The target was a restriction endonuclease fold toxin-2 domain-containing protein from Actinomyces, possibly just one domain of it. Its binding site spanned a helix face, a neighbouring strand and nearby loops.

The target sequence: QIAKPKTAAYDYQRRVLGTDIERKLVADDGKTSIFADSVTPDGTAYTAWDAKHSGGGSKAMHEGNATSFVQDRGMAKFDENMRKYAAVIQSPGNPVSKLVIVTNTPEAQAYLTQRLQNILGADIPFEVQLTP

The starting design, a 93-residue minibinder: SEDEEDEAAVDEELSGLSVPEQIAVLQRRLARLTREFQQINKAMHVAKARLQADPSPANQRELARLEKLDIKTAAKQHRTVVRIRAAREIQAQ

Backbone model:
Amino acid sequence: QIAKPKTAAYDYQRRVLGTDIERKLVADDGKTSIFADSVTPDGTAYTAWDAKHSGGGSKAMHEGNATSFVQDRGMAKFDENMRKYAAVIQSPGNPVSKLVIVTNTPEAQAYLTQRLQNILGADIPFEVQLTP
Amino acid sequence: SEDEEDEAAVDEELSGLSVPEQIAVLQRRLARLTREFQQINKAMHVAKARLQADPSPANQRELARLEKLDIKTAAKQHRTVVRIRAAREIQAQ
């Protein structure tokens, strides 16, 4: 599946991950699926990548700066997607074993790292990388 | 205290800088702290596995040490975010 073109998020995804062809990952239950922005080899397993661009400023959701209502609703979809990645990674039938989120600001990196630690805990390998 | 010394060191580092320069320094600090936070969490995963395999007092102490570092690093990240927000509020005036 191709990511939606001509947005800042699409431009960032294309620049930092080098592809606009997303990969569908399916958990062993056959029902839970998510499209990763990229999937790359990582030893005997694979890493799933997801780019999260922040526009910055006083209303940036990925930095925790949106109003309470907007923040809660916007991050619910993010949280749901992270749980889908967890289900995939915990599936022995799927070779993806780690999630990497890439974001463009230190504030987003810190915010998303703390959020992922709360959602995924110690059981799911993940990293939040900073690429401006 | 250690927290007070750290905050004083940050204050000294910011001394004499313009608001945009202060934000840049704080953003660099936040990126470093987040990398450290992720490294600590990876080490805690290993320490938890070792404790599960061998519930010795040494393994318990190592996990406890890492949990303390996790809390301290998260607190530094939070204080740094608060400083960035305050600096941005001044910049917007």

All the structures here were computed, and every verdict on binding came from a prediction about the interface rather than a measurement.

The binder laid its second helix along the target from Pro106 to Gln117, while its third helix reached Glu63, Asn65 and Glu107. Each variant was compared with the best design so far, which we'll call the reference, beginning with the starting design.

We began with N41H. The binder's Asn41, in the second helix, rested against the target's Gln117. With this mutation, predicted affinity decreased. Histidine kept that contact and added a hydrogen bond to Gln117, so the contacts alone didn't explain the loss.

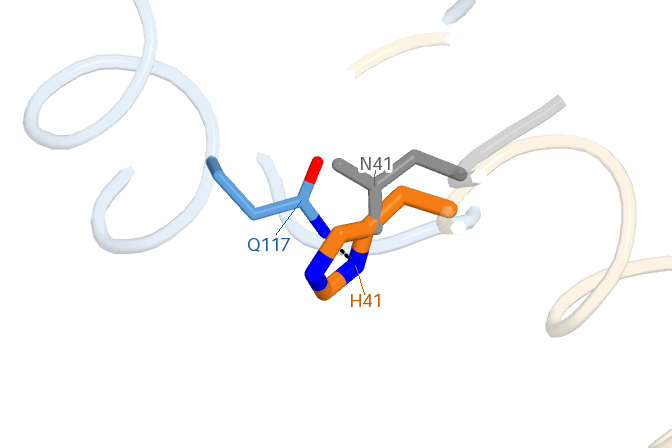
N41H beside the target's Gln117, with the old side chain gray, the new one orange and target residues blue. Dashes in these pictures mark polar contacts in a single prediction; a bond that most other predictions lack is treated as absent in the text.

Next came I84V, in the third helix, where isoleucine leaned on the target's Glu107. The computed verdict was unfavorable. Valine still touched Glu107, but being one carbon smaller, it probably filled the space less well.

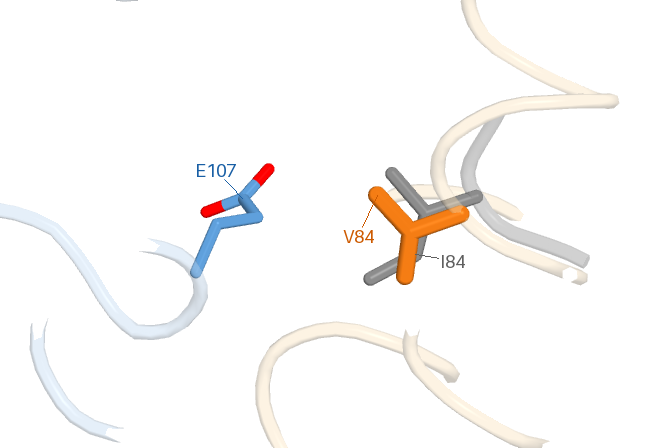
I84V with the target's Glu107.

Q27N took us back to the second helix. Gln27 lay against the target's Pro106 and Glu107 and hydrogen-bonded to the glutamate. Modelling suggested much poorer binding. The variant couldn't be placed reliably on the target. Asparagine offers the same amide on a shorter stem, so reach was the likely problem.

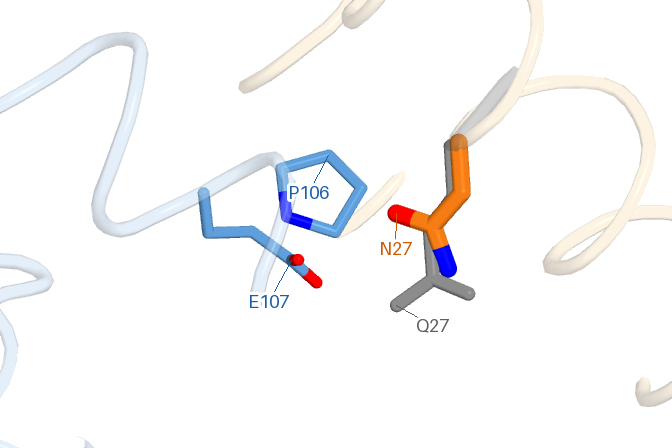
R88G came next, in the third helix, where arginine formed salt bridges with the target's Glu63 and Glu107. For predicted binding, this was very harmful, and no dependable pose emerged. Glycine removes the entire side chain and also tends to loosen a helix, and either effect could have contributed.



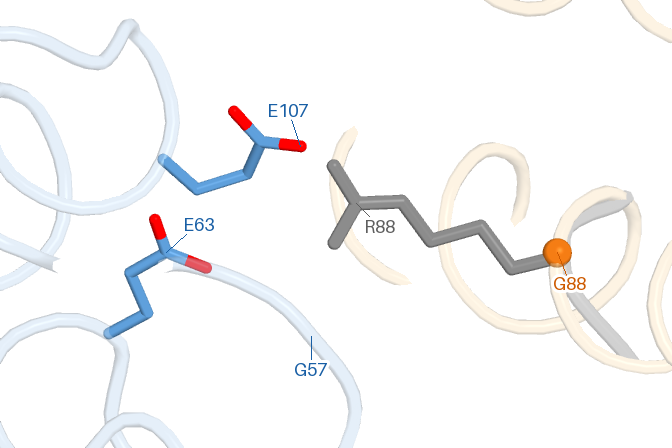
R88G laid onto the reference's pose, with the target's Gly57, Glu63 and Glu107.

R88K replaced that same arginine, with its links to Glu63 and Glu107. With lysine introduced, binding was expected to stay about the same. Lysine paired with Glu107 alone, which suggested that the bridge to Glu63 was dispensable. The reference kept its arginine.

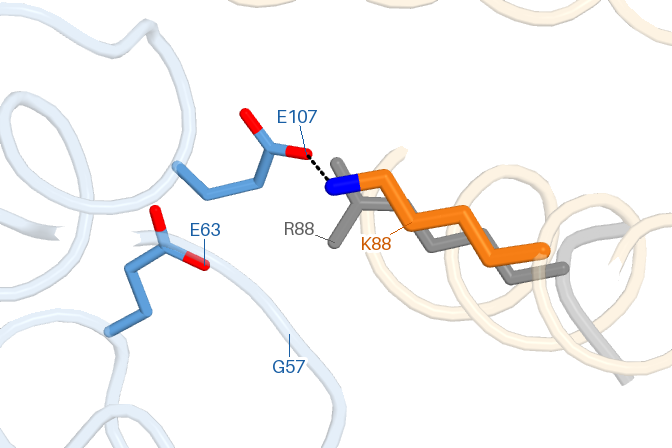
R88K with the target's Gly57, Glu63 and Glu107.

Q27S returned to the glutamine that touched the target's Pro106 and bonded to Glu107. Here, predicted affinity fell steeply, and the binder's placement was uncertain. Serine can form hydrogen bonds, but like asparagine, it was probably too short to do the job from this position.

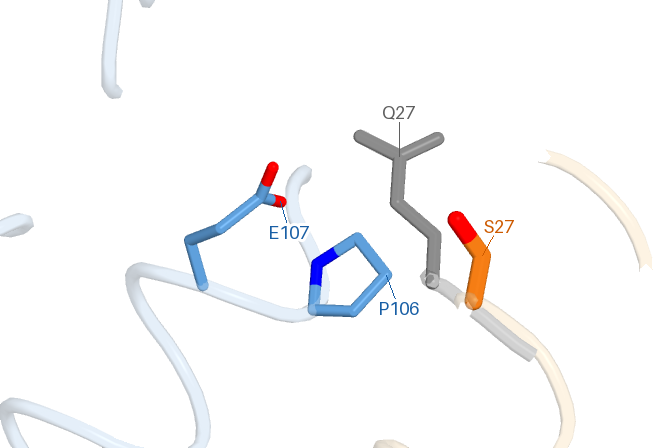
Q27S with the target's Pro106 and Glu107.

Q27R exchanged the same glutamine beside Pro106 and Glu107. The modelled verdict was favorable. Arginine preserved the packing against both residues and made a salt bridge with Glu107, while farther along the helix, the binder's Asn41 gained a hydrogen bond to the target's Gln117. A long side chain with a positive tip apparently suited this acidic spot, and the variant became the reference.

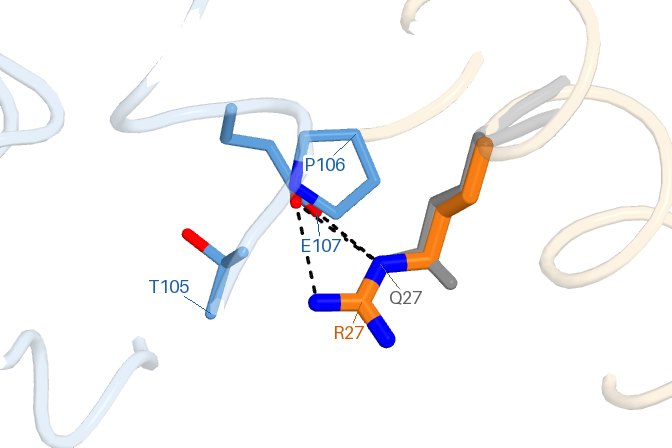
Q27R with the target's Thr105, Pro106 and Glu107.

One helical turn along, we had L30E. Leucine nestled against the target's Pro106, Glu107 and Ala110. The calculation suggested far poorer binding and gave no trustworthy arrangement of the pair. Glutamate would put a charge against the nonpolar proline and alanine, right beside another negative charge, which plausibly accounted for the loss.

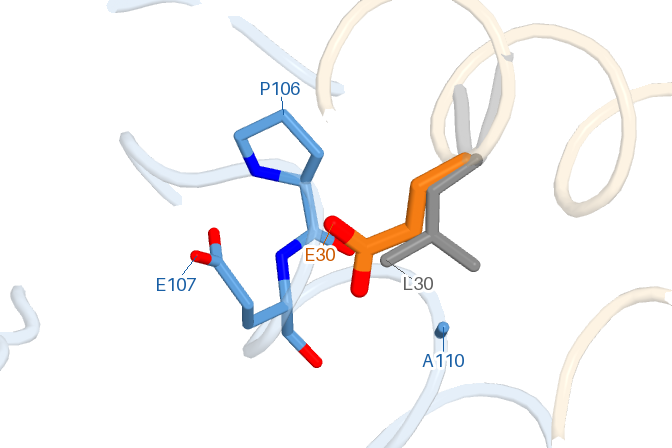
L30E laid onto the reference's pose, with the target's Pro106, Glu107 and Ala110.

Q77E altered a third-helix glutamine that only grazed the target's Ala110 and Gln114. For binding, the mutation was predicted to be severely harmful, and the complex couldn't be modelled with confidence. Such light contact hardly explained so large an effect. The two side chains are nearly the same shape, so perhaps the negative charge was unwelcome here.

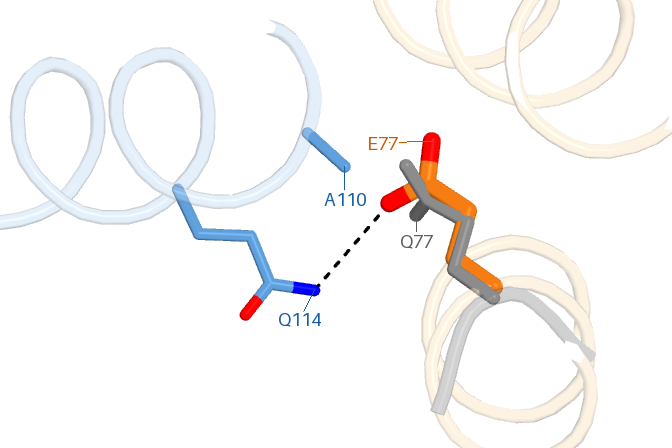
Q77E with the target's Ala110 and Gln114.

Then N41H was tried on the reference carrying Arg27, where Asn41 both touched and hydrogen-bonded to the target's Gln117. With histidine in place, binding was expected to weaken greatly. Yet the histidine kept both interactions, and the binder's His45 and Lys48 gained contacts with the target's Asp123 and Ala122, respectively. Nothing in those contacts accounted for the drop.

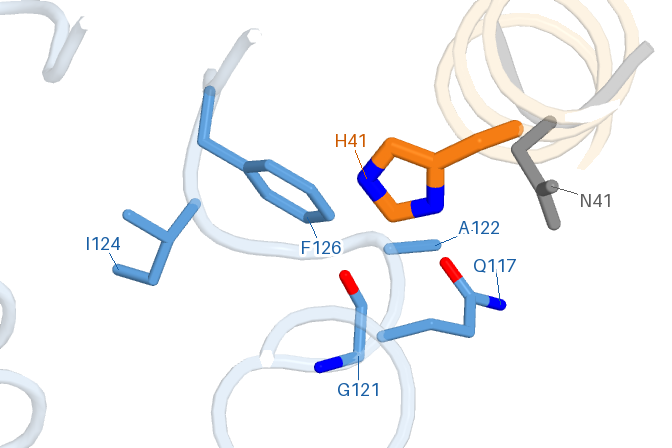
N41H with the target's Gln117, Gly121, Ala122, Ile124 and Phe126.

D70Q changed a third-helix aspartate that had no consistent contact with the target. With this mutation, predicted affinity increased. The glutamine only brushed the target's Gln117, so direct contact explained little. Removing a negative charge near the interface may have helped, as may glutamine's greater liking for helices. This variant, carrying Arg27 and Gln70, became the reference.

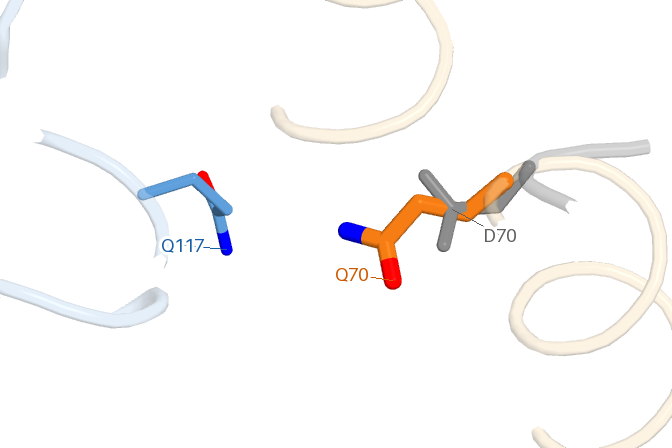
D70Q with the target's Gln117.

N41H was now made in that background, again replacing an asparagine that lay against the target's Gln117 and bonded to it. The computed verdict was favorable. Histidine held the hydrogen bond to Gln117, added bonds to the backbone of the target's Ile124 and Phe126, and settled against Phe126. The binder's Met44, His45 and Lys48 also gained contacts with the target's Ala122, Pro125 and Asp123, respectively.

The only difference from the previous N41H variant was Gln70. Since positions 41 and 70 both faced Gln117, the glutamine may have allowed the ring to seat itself against the loop and strand. The same mutation could thus lose or win depending on its neighbours, and this variant became the reference.

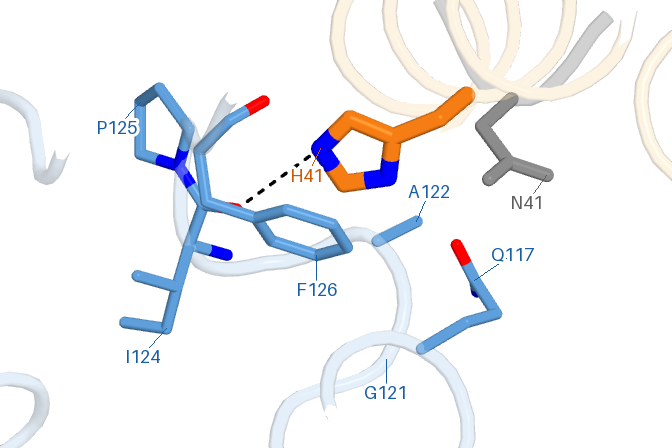
N41H with the target's Gln117, Gly121, Ala122, Ile124, Pro125 and Phe126.

R88F revisited Arg88, whose salt bridge in this reference was with the target's Glu107 alone. Modelling suggested essentially unchanged binding. Phenylalanine scarcely reached Glu107, and the binder's Arg85 lost a hydrogen bond to the backbone of the target's Gly64. The charge at position 88 seemed optional here, perhaps because Arg27 also paired with Glu107. The reference stood.

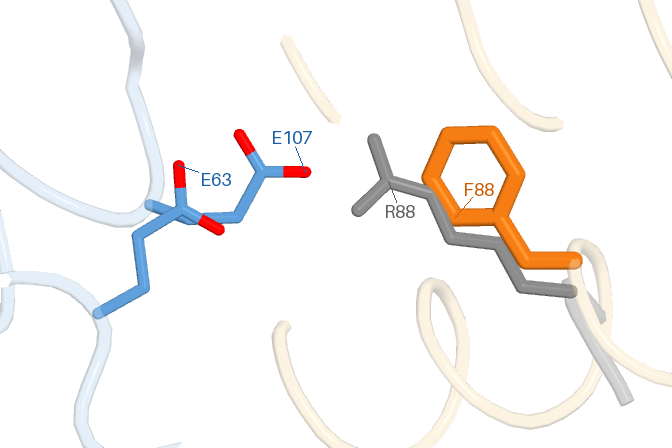
R88F with the target's Glu63 and Glu107.

F37Q lay in the middle of the second helix, where phenylalanine spread across the target's Thr113, Gln114 and Gln117. For predicted binding, it was harmful. The binder adopted a different pose, with the glutamine against the target's Gln109 instead. The broad ring had probably helped fix how the two helices met.

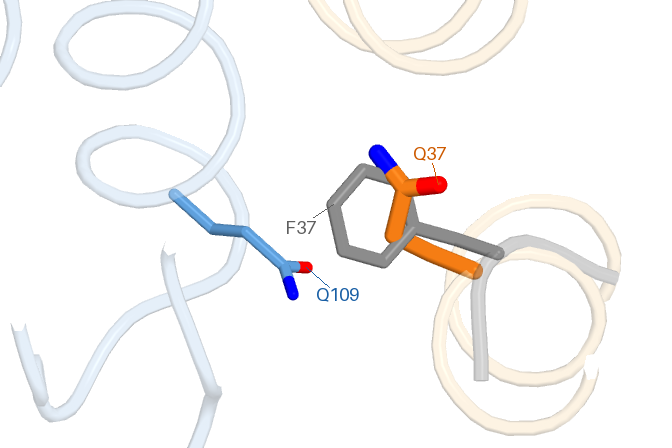
F37Q with the target's Gln109, the old binder laid onto the new pose.

F37D replaced the same ring over Thr113, Gln114 and Gln117. With aspartate introduced, binding was expected to weaken sharply. Aspartate hydrogen-bonded to Gln117, and the binder's Arg85 gained a bond to the backbone of the target's Glu63. But the binder's Thr34 lost touch with the target's Ala110, and His41 lost its bonds to Gln117 and the Phe126 backbone. A short, charged group apparently couldn't stand in for a broad nonpolar surface.

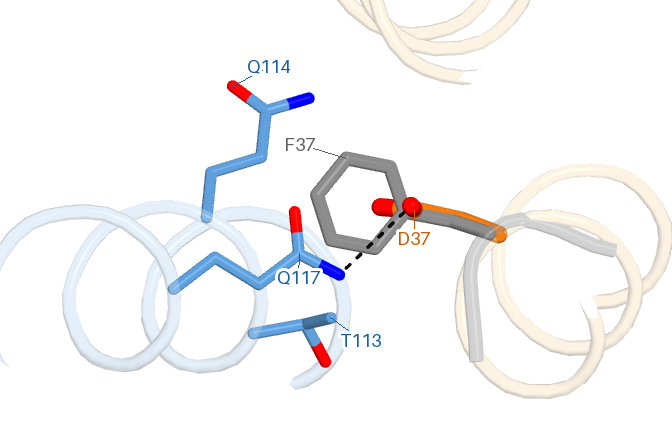
F37D with the target's Thr113, Gln114 and Gln117.

R88I again replaced the arginine paired with the target's Glu107. In this case, predicted affinity stayed roughly level, and the reference was retained. Isoleucine made only glancing contact with Glu107, and the binder's Arg85 again lost its bond to the target's Gly64 backbone. With lysine, phenylalanine and isoleucine all tolerated, glycine's failure likely reflected lost bulk or helix stability, though it was tested only before Arg27 arrived.

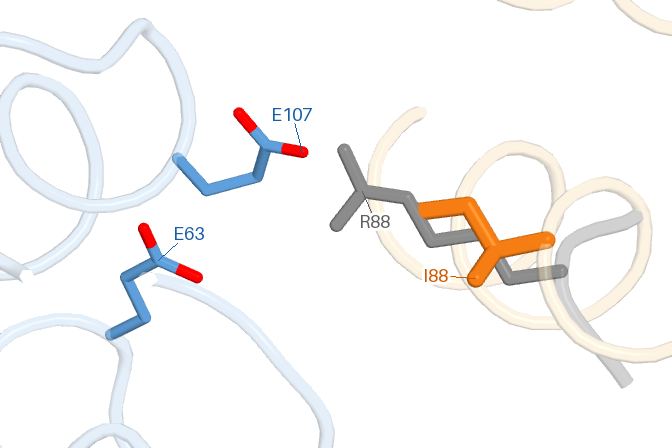
R88I with the target's Glu63 and Glu107.

The best design overall, then, carried Q27R, D70Q and N41H. It was predicted to bind far better than the starting design, with a confidently modelled interface.

Its sequence: SEDEEDEAAVDEELSGLSVPEQIAVLRRRLARLTREFQQIHKAMHVAKARLQADPSPANQRELARLEKLQIKTAAKQHRTVVRIRAAREIQAQ

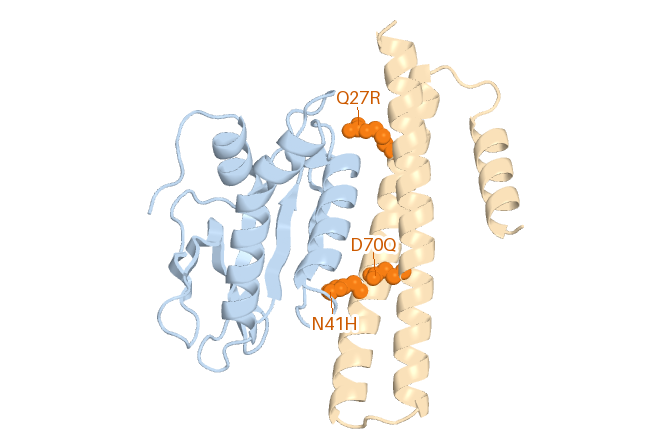
The whole final complex, with the target pale blue, the binder pale orange and the side chains that differ from the start as orange spheres.

So what did this target want from a binder? The predictions favored a long, positive side chain at binder position 27, reaching the target's Glu107. They favored nonpolar bulk along the target's helix, with Leu30 over Pro106 and Ala110 and Phe37 across Thr113, Gln114 and Gln117, and they preferred isoleucine to valine at position 84. Histidine at 41 tied the binder to the target's Gln117 and the backbone of Ile124 and Phe126, but was favored only with glutamine at 70.

In the final model, the binder's Gln70 and Gln77 hydrogen-bonded to the target's Gln117 and Gln114, respectively. The binder's Thr34, Gln38, Met44, His45, Lys48 and Arg85 also contributed contacts, though none was varied. Position 88 accepted several sizeable side chains, charged or not.

The predictions argued against short side chains at 27, polar replacements for the ring at 37, glycine at 88, and acidic residues at 30, 37, 70 or 77.